Designing a minibinder for ribosomal protein uL6

The target is uL6, a protein of the large ribosomal subunit, from Nitrosococcus oceani.

Target sequence: MSRIADNPVSIPKGVEVTLSGDNDIKVKGAKGSLAFAIHPLIQVVQDGETLRFSAKSTDKRVNALRGTTRALINNMVQGVSQGFERRLQLVGVGYRAQLQGRKLVLSLGYSHPVEFTAPEGLTIEVPSPTEIIVKGYDKQQVGQAAANIRRFRPPEPYKGKGVRYADEVVVRKEAKKK

Starting binder, 72 residues: SKYDLKEVLYEIAQHILILLNLLLFEIENEEDLQKFKEELEKIISEFEKGENEDGLNEDEVDVIKDVVEAIN

Backbone model:
Amino acid sequence: MSRIADNPVSIPKGVEVTLSGDNDIKVKGAKGSLAFAIHPLIQVVQDGETLRFSAKSTDKRVNALRGTTRALINNMVQGVSQGFERRLQLVGVGYRAQLQGRKLVLSLGYSHPVEFTAPEGLTIEVPSPTEIIVKGYDKQQVGQAAANIRRFRPPEPYKGKGVRYADEVVVRKEAKKK
Amino acid sequence: SKYDLKEVLYEIAQHILILLNLLLFEIENEEDLQKFKEELEKIISEFEKGENEDGLNEDEVDVIKDVVEAIN
């Protein structure tokens, strides 16, 4: 059994949590608000400045559900308070990014530029022609947008040319070992 | 009961799809669940090698490990 599911979620100052019975949670903070429907076999209780998660069954599957519920709610709390960001880098000669309002325009070596328009709740920044930052209060939305941008031209396995996450470990291809 | 366990496993899978920022993926039967388990095992292995394309933290990976065990 994972010890992570036993760790309470800390509620930072400025974040308001609303529990409607056992089934609904709303989390509101400086950056936005999120809601989540809690499975009936999981109980979430606010104990001061923390949220605790218990399972109504000893079954290992219900305990795994407790863990995923905690993980999602922890992300909601962090998102509405601190926010999430994902950083991308363009690798390749002539590859560049620019913003046209809310539209991200990328030159990635295709015969035409590719475009990504930020949905509501996301902010796209281009601090340099080779650097993109996706920000938002919904971790799933930030991750999805970053993945979609990377998918326009993922890094190639030999030279790593393409769009990569800034913290991505590029596994170098070497001769196979015996 | 069987229905409660099946519902719980499918709810877990939906939570994981949200955590992993995956596109829509339907899990409708035991075969789908086993394929999903195999994908989770690859994600855990990649994370431990430092290949974190999904942007996971250690808490999320620990939860994914528990989910793999629960499917077994």
């Amino acid at each position: 059994m994972s010890r992570i599911a036993d760790n309470p979620v800390s509620i930072p100052k400025g974040v308001e949590v609303t529990l409607s019975g056992d089934n609904d949670i709303k989390v509101k903070g400086a950056k936005g608000s999120l809601a989540f429907a809690i499975h009936p076999l999981i109980q979430v209780v606010q104990d001061g400045e923390t949220l605790r998660f218990s399972a109504k069954s000893t079954d290992k599957r219900v305990n795994a559900l407790r863990g995923t519920t905690r993980a999602l709610i922890n992300n909601m709390v962090q998102g509405v308070s601190q926010g999430f960001e994902r950083r991308l880098q363009l690798v390749g000669v002539g590859y560049r990014a620019q913003l046209q309002g809310r539209k991200l325009v990328l030159s990635l070596g295709y015969s035409h530029p590719v475009e990504f328009t930020a949905p509501e709740g996301l902010t796209i920044e281009v601090p340099s022609p080779t650097e993109i930052i996706v920000k938002g209060y919904d971790k799933q939305q930030v991750g999805q947008a970053a993945a979609n941008i990377r998918r326009f031209r993922p890094p190639e396995p030999y030279k790593g040319k393409g769009v990569r996450y800034a913290d991505e470990v590029v596994v170098r291809k070497e001769a196979k070992k015996k | 009961s069987k229905y409660d366990l099946k519902e719980v496993l499918y709810e877990i899978a939906q939570h994981i799809l949200i955590l992993l920022n995956l596109l829509l993926f339907e899990i409708e039967n035991e075969e789908d669940l086993q394929k999903f388990k195999e994908e989770l095992e690859k994600i855990i292995s990649e994370f431990e090698k430092g290949e974190n394309e999904d942007g996971l933290n250690e808490d999320e990976v620990d939860v994914i490990k528990d989910v793999v065990e629960a499917i077994n």

The site is mostly helical. Target residues A64, L65, T68, A71 and L72 form a largely nonpolar strip, bordered by charged and polar groups such as R61, N75, K139 and Q140.

All structures and effects on binding described here come from computer prediction, not from laboratory measurement. Each variant is built on the incumbent, the best design so far, and compared with it.

What do E60N and V63T do in the binder's third helix?

Result: The variant underperforms badly in silico and is dropped. No reliable pose emerges. In the incumbent, E60 forms a salt bridge with target K139 and a hydrogen bond with N75, while V63 rests against target I4, G67 and T68. Losing the charge or making that packing more polar could be responsible.

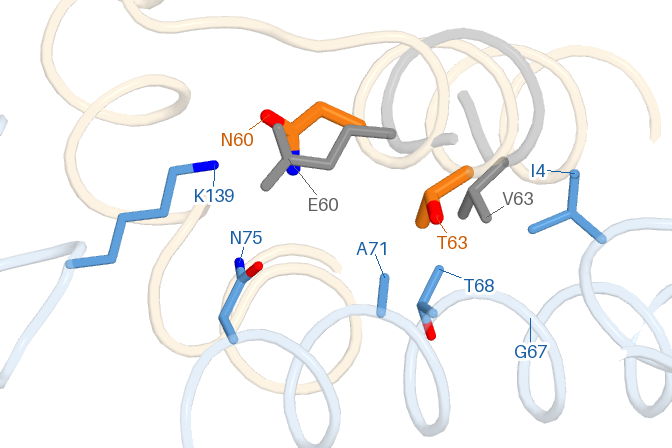
E60N and V63T overlaid on the earlier pose near target I4, T68, N75 and K139, with old side chains gray, new ones orange and target residues blue. In every panel, a dashed line is a polar contact in that particular model; only those that persist from model to model count as bonds in the text.

How does H15L, in the binder's first helix, fare with E60T?

Result: This pair also underperforms by a wide margin, and its placement is uncertain. H15 lies against target F36, T68 and L72 and hydrogen-bonds to T68. Leucine cannot make that bond, and threonine lacks the charge of E60, so either change may be costly.

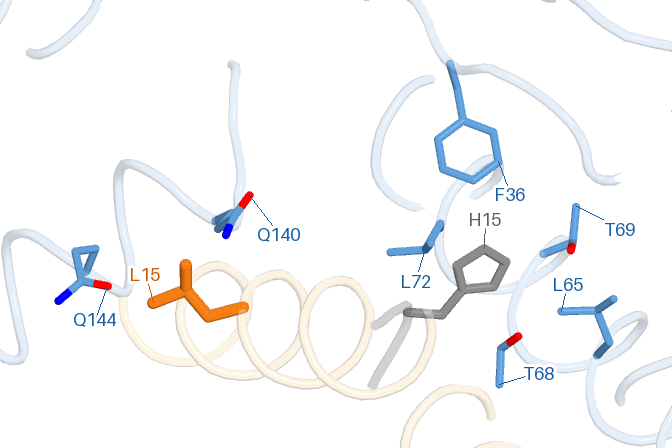
H15L overlaid on the earlier pose near target F36, T68 and L72.

What about N21P, in the loop after the first helix?

Result: It far outperforms the start in silico and becomes the incumbent. Proline keeps the asparagine's contacts with target Q140 and G143 and adds Q144. Binder L22 now meets target A147, although binder D66 loses a hydrogen bond to target S2. The rigid proline ring may hold the loop in a shape that fits this target helix.

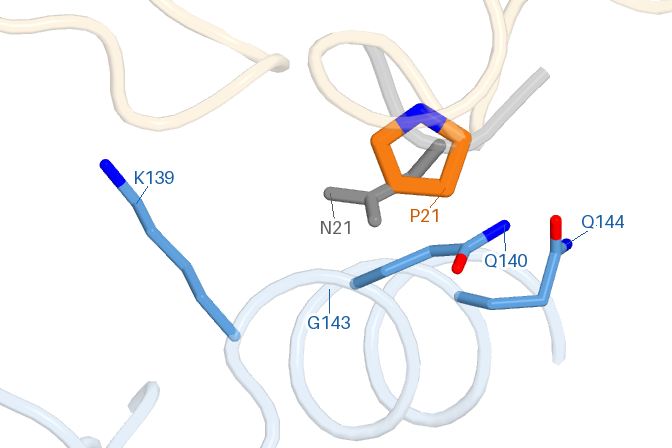
N21P beside target Q140, G143 and Q144.

What happens with V8K in the first helix?

Result: The variant heavily underperforms, and the prediction finds no dependable binding position. V8 sits among target R61, V62 and L65. A long, positive lysine probably suits neither the nonpolar contacts nor the neighboring arginine.

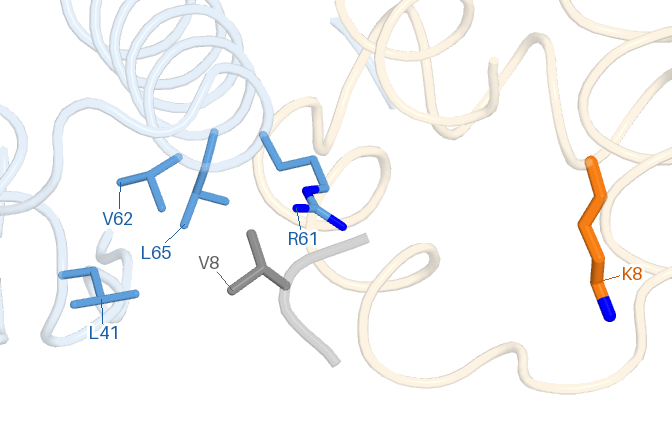
V8K overlaid on the earlier pose near target R61, V62 and L65.

How do V8Q and L19F compare, both in that same helix?

Result: Together they underperform severely in silico, leaving the pose unresolved. Glutamine brings a polar group to the valine's patch, and phenylalanine adds bulk where L19 meets target A71 and L72. Their effects cannot be separated.

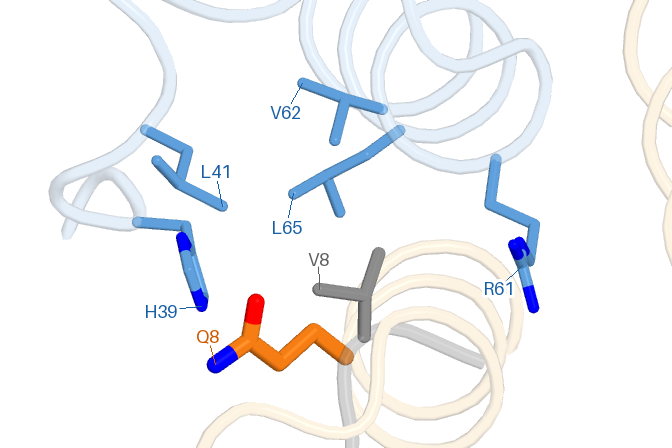
V8Q overlaid on the earlier pose near target R61, V62 and L65.

What does E53I do in the loop before the third helix?

Result: It underperforms the incumbent by a large margin. E53 makes backbone hydrogen bonds to target R86 and Y165 and a salt bridge with R150, despite lying near the negative E168. Isoleucine keeps the R86 bond and touches E168, but loses the other links. The binder shifts, and its V8 leaves target R61 and V62. The glutamate's links appear to outweigh any repulsion.

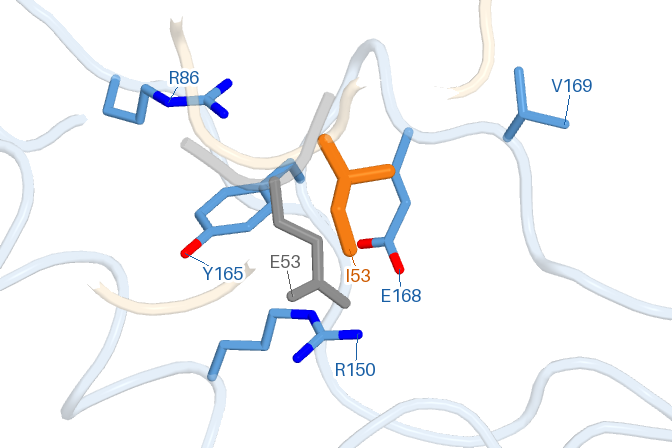
E53I among target R86, R150, Y165 and E168.

And E53D combined with I16K in the first helix?

Result: In silico, this variant greatly underperforms. The shorter aspartate loses the glutamate's bonds yet stays near the like charge of target E168. Where I16 touched target T68, lysine contacts Q140 instead. The pose moves and binder H15 loses its bond to T68. Reach may matter as well as charge at position 53, though I16K could also explain the decline.

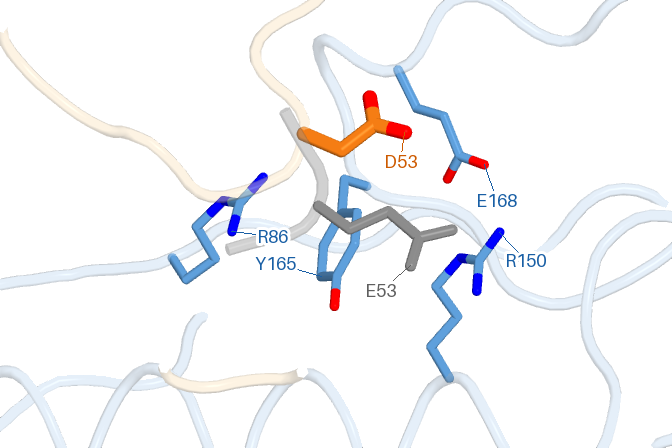
E53D with target R86, R150, Y165 and E168.

What follows from D66H and E69K, late in the third helix?

Result: The pair underperforms sharply, with no trustworthy pose. D66 only grazes target A64, and E69 bonds to target K60 through the backbone, so direct contacts explain little. Removing negative charge near target K60 and R61 may be unfavorable.

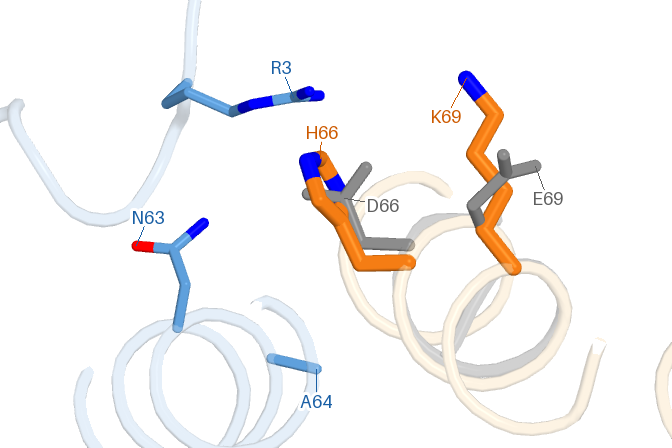
D66H and E69K overlaid on the earlier pose near target R3, N63 and A64.

How does D66Y fare alongside the loop change G55E?

Result: This combination strongly underperforms in silico and cannot be placed with confidence. G55 lightly brushes target R86 and K139, as D66 does A64. Such slight contacts leave the cause open, but the loop may need glycine's flexibility, or tyrosine may be too large.

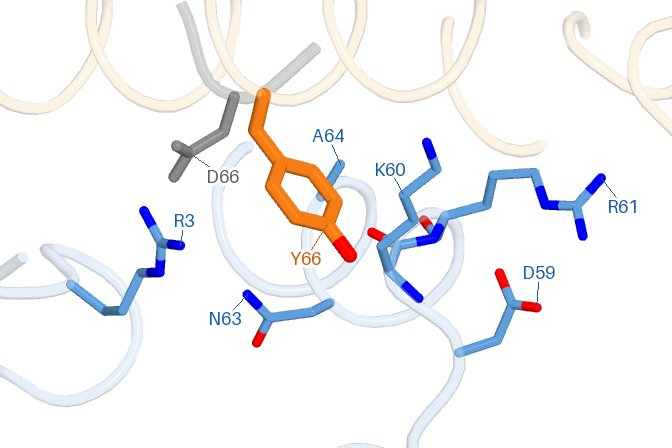
D66Y overlaid on the earlier pose near target R3, N63 and A64.

What is the effect of H15T with the loop change L22E?

Result: The variant underperforms by a long way. Threonine still touches target T68 and L72, but lacks the histidine's contacts with F36 and T69 and its hydrogen bond to T68. E22 trades target A147 for Y165 and a salt bridge with R86, while binder E53 loses its backbone bond to R86. A new salt bridge does not guarantee a better prediction.

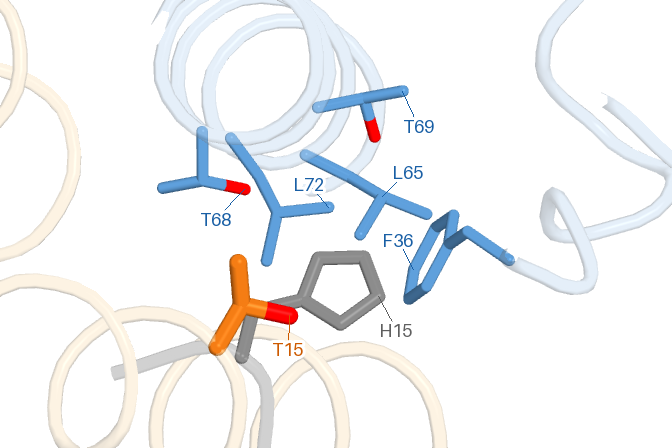
H15T beside target F36, T68, T69 and L72.

What do L22G and L24D do in the loop after the first helix?

Result: They outperform in silico, and both enter the incumbent. L22 rested on target A147, whereas glycine only skims A147 and R151. Position 24 has no consistent target contact before or after. Some contacts disappear elsewhere, including the bond from binder E60 to target N75, so the interface does not explain the gain. The loop may simply favor flexible or polar residues over leucines.

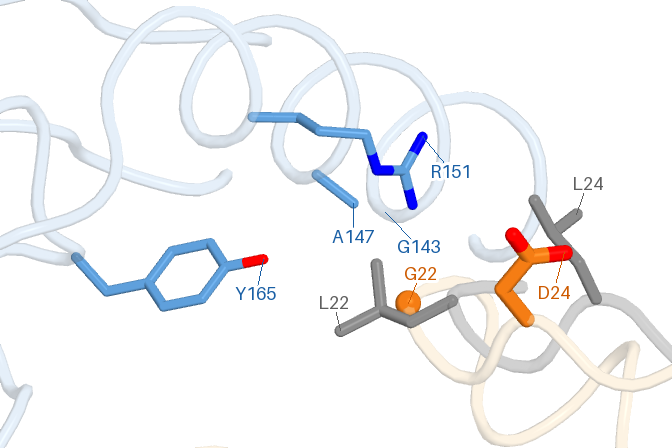
L22G and L24D with target G143, A147, R151 and Y165.

How does E7T, in the first helix, compare?

Result: It ties with the incumbent in silico and is not kept. E7 scarcely reaches target H39 and threonine makes no lasting contact, which suggests a peripheral position.

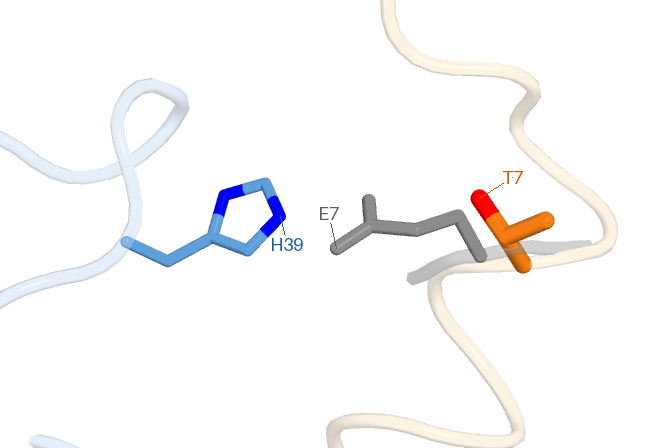
E7T with target H39.

What about I12A and V63A, in the first and third helices?

Result: This variant outperforms the incumbent and replaces it. A12 keeps target A64 and L65 but gives up R61, while A63 keeps target T68 but gives up I4 and G67. Binder V8 regains target V62, and binder D59 gains a salt bridge with R70 and a hydrogen bond with N74. Smaller side chains may let the helices settle better, though neither change can be credited alone.

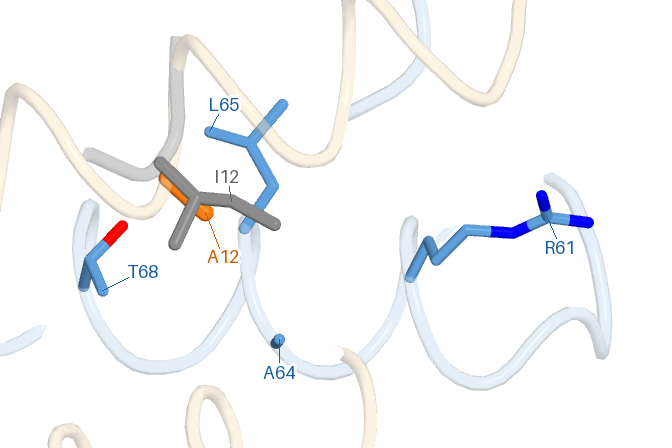
I12A facing target R61, A64, L65 and T68.

What happens when the loop change D54S accompanies E60P?

Result: The pair underperforms in silico. D54 has only marginal contact with target R86, and serine has no stable partner. Proline loses the glutamate's links to target N75 and K139 and hardly reaches A71. Binder E53 also loses its R86 bond. New contacts, such as binder L19 with target T68, apparently do not compensate.

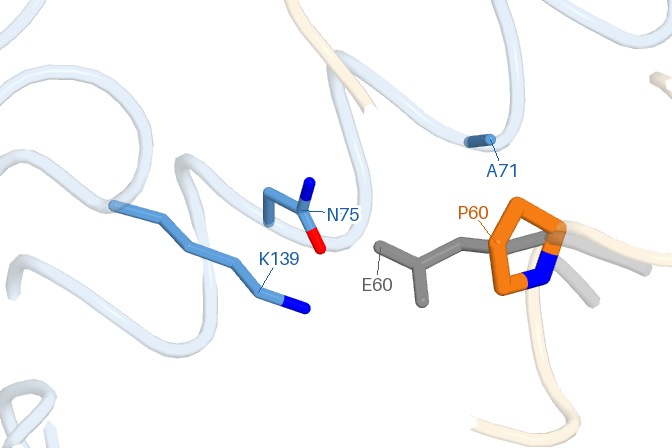
E60P near target A71, N75 and K139.

What does D62M do in the third helix?

Result: It performs about level with the incumbent, which stays. Methionine retains contact with target I4 but loses the aspartate's hydrogen bond and packing with S2, suggesting that these are dispensable.

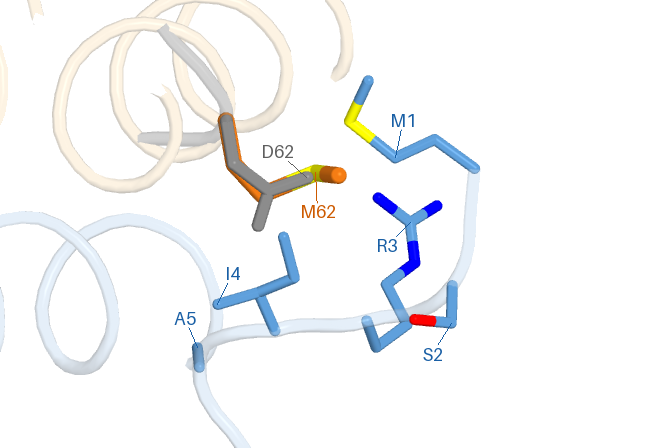
D62M beside target S2 and I4.

How do A12L and P21N fare together?

Result: They underperform the incumbent in silico. Leucine adds target R61 to the alanine's contacts, while binder V8 loses target L65. Asparagine touches target G143 and hydrogen-bonds to the Q144 backbone, but lacks the proline's packing against Q144. This fits the earlier advantage of proline, although extra bulk at position 12 may contribute.

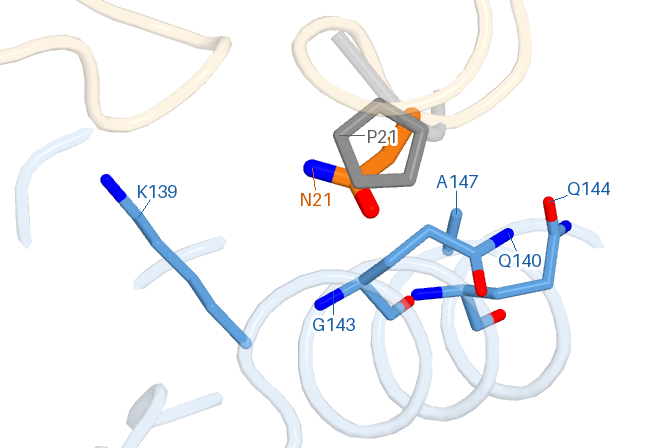
P21N beside target G143, Q144 and A147.

The best design overall carries I12A, N21P, L22G, L24D and V63A. It far outperforms the start in silico, and its interface is predicted with confidence.

Final sequence: SKYDLKEVLYEAAQHILILLPGLDFEIENEEDLQKFKEELEKIISEFEKGENEDGLNEDEVDAIKDVVEAIN

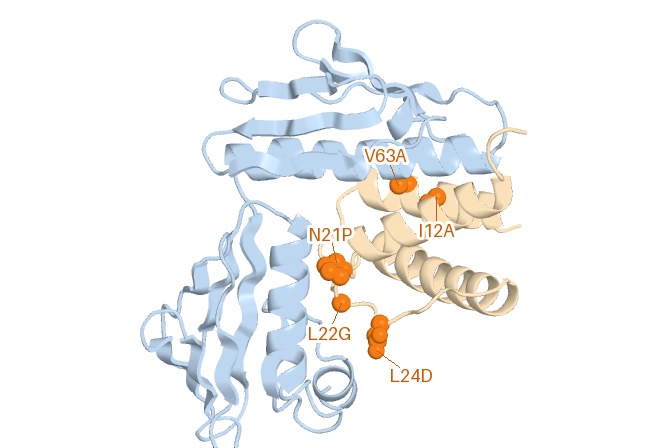
The final complex, with the target pale blue, the binder pale orange and side chains that differ from the start as orange spheres.

For this target, the predictions favor a first helix that covers the nonpolar strip, with a compact hydrophobic V8, aliphatic I16 and L19, and an H15 that both packs and hydrogen-bonds at target T68. They favor proline at binder position 21 against target G143 and Q144, glutamate at 53 near R86, and glutamate at 60 opposite K139. Alanines at 12 and 63 are favored as a pair, as are G22 and D24. Single changes support the choices at 8, 21 and 53, while the others rest on paired changes.

The predictions argue against lysine at 8 and isoleucine at 53. Less directly, they also discourage replacing H15 or E60, and adding bulk or positive charge at binder positions 66 and 69.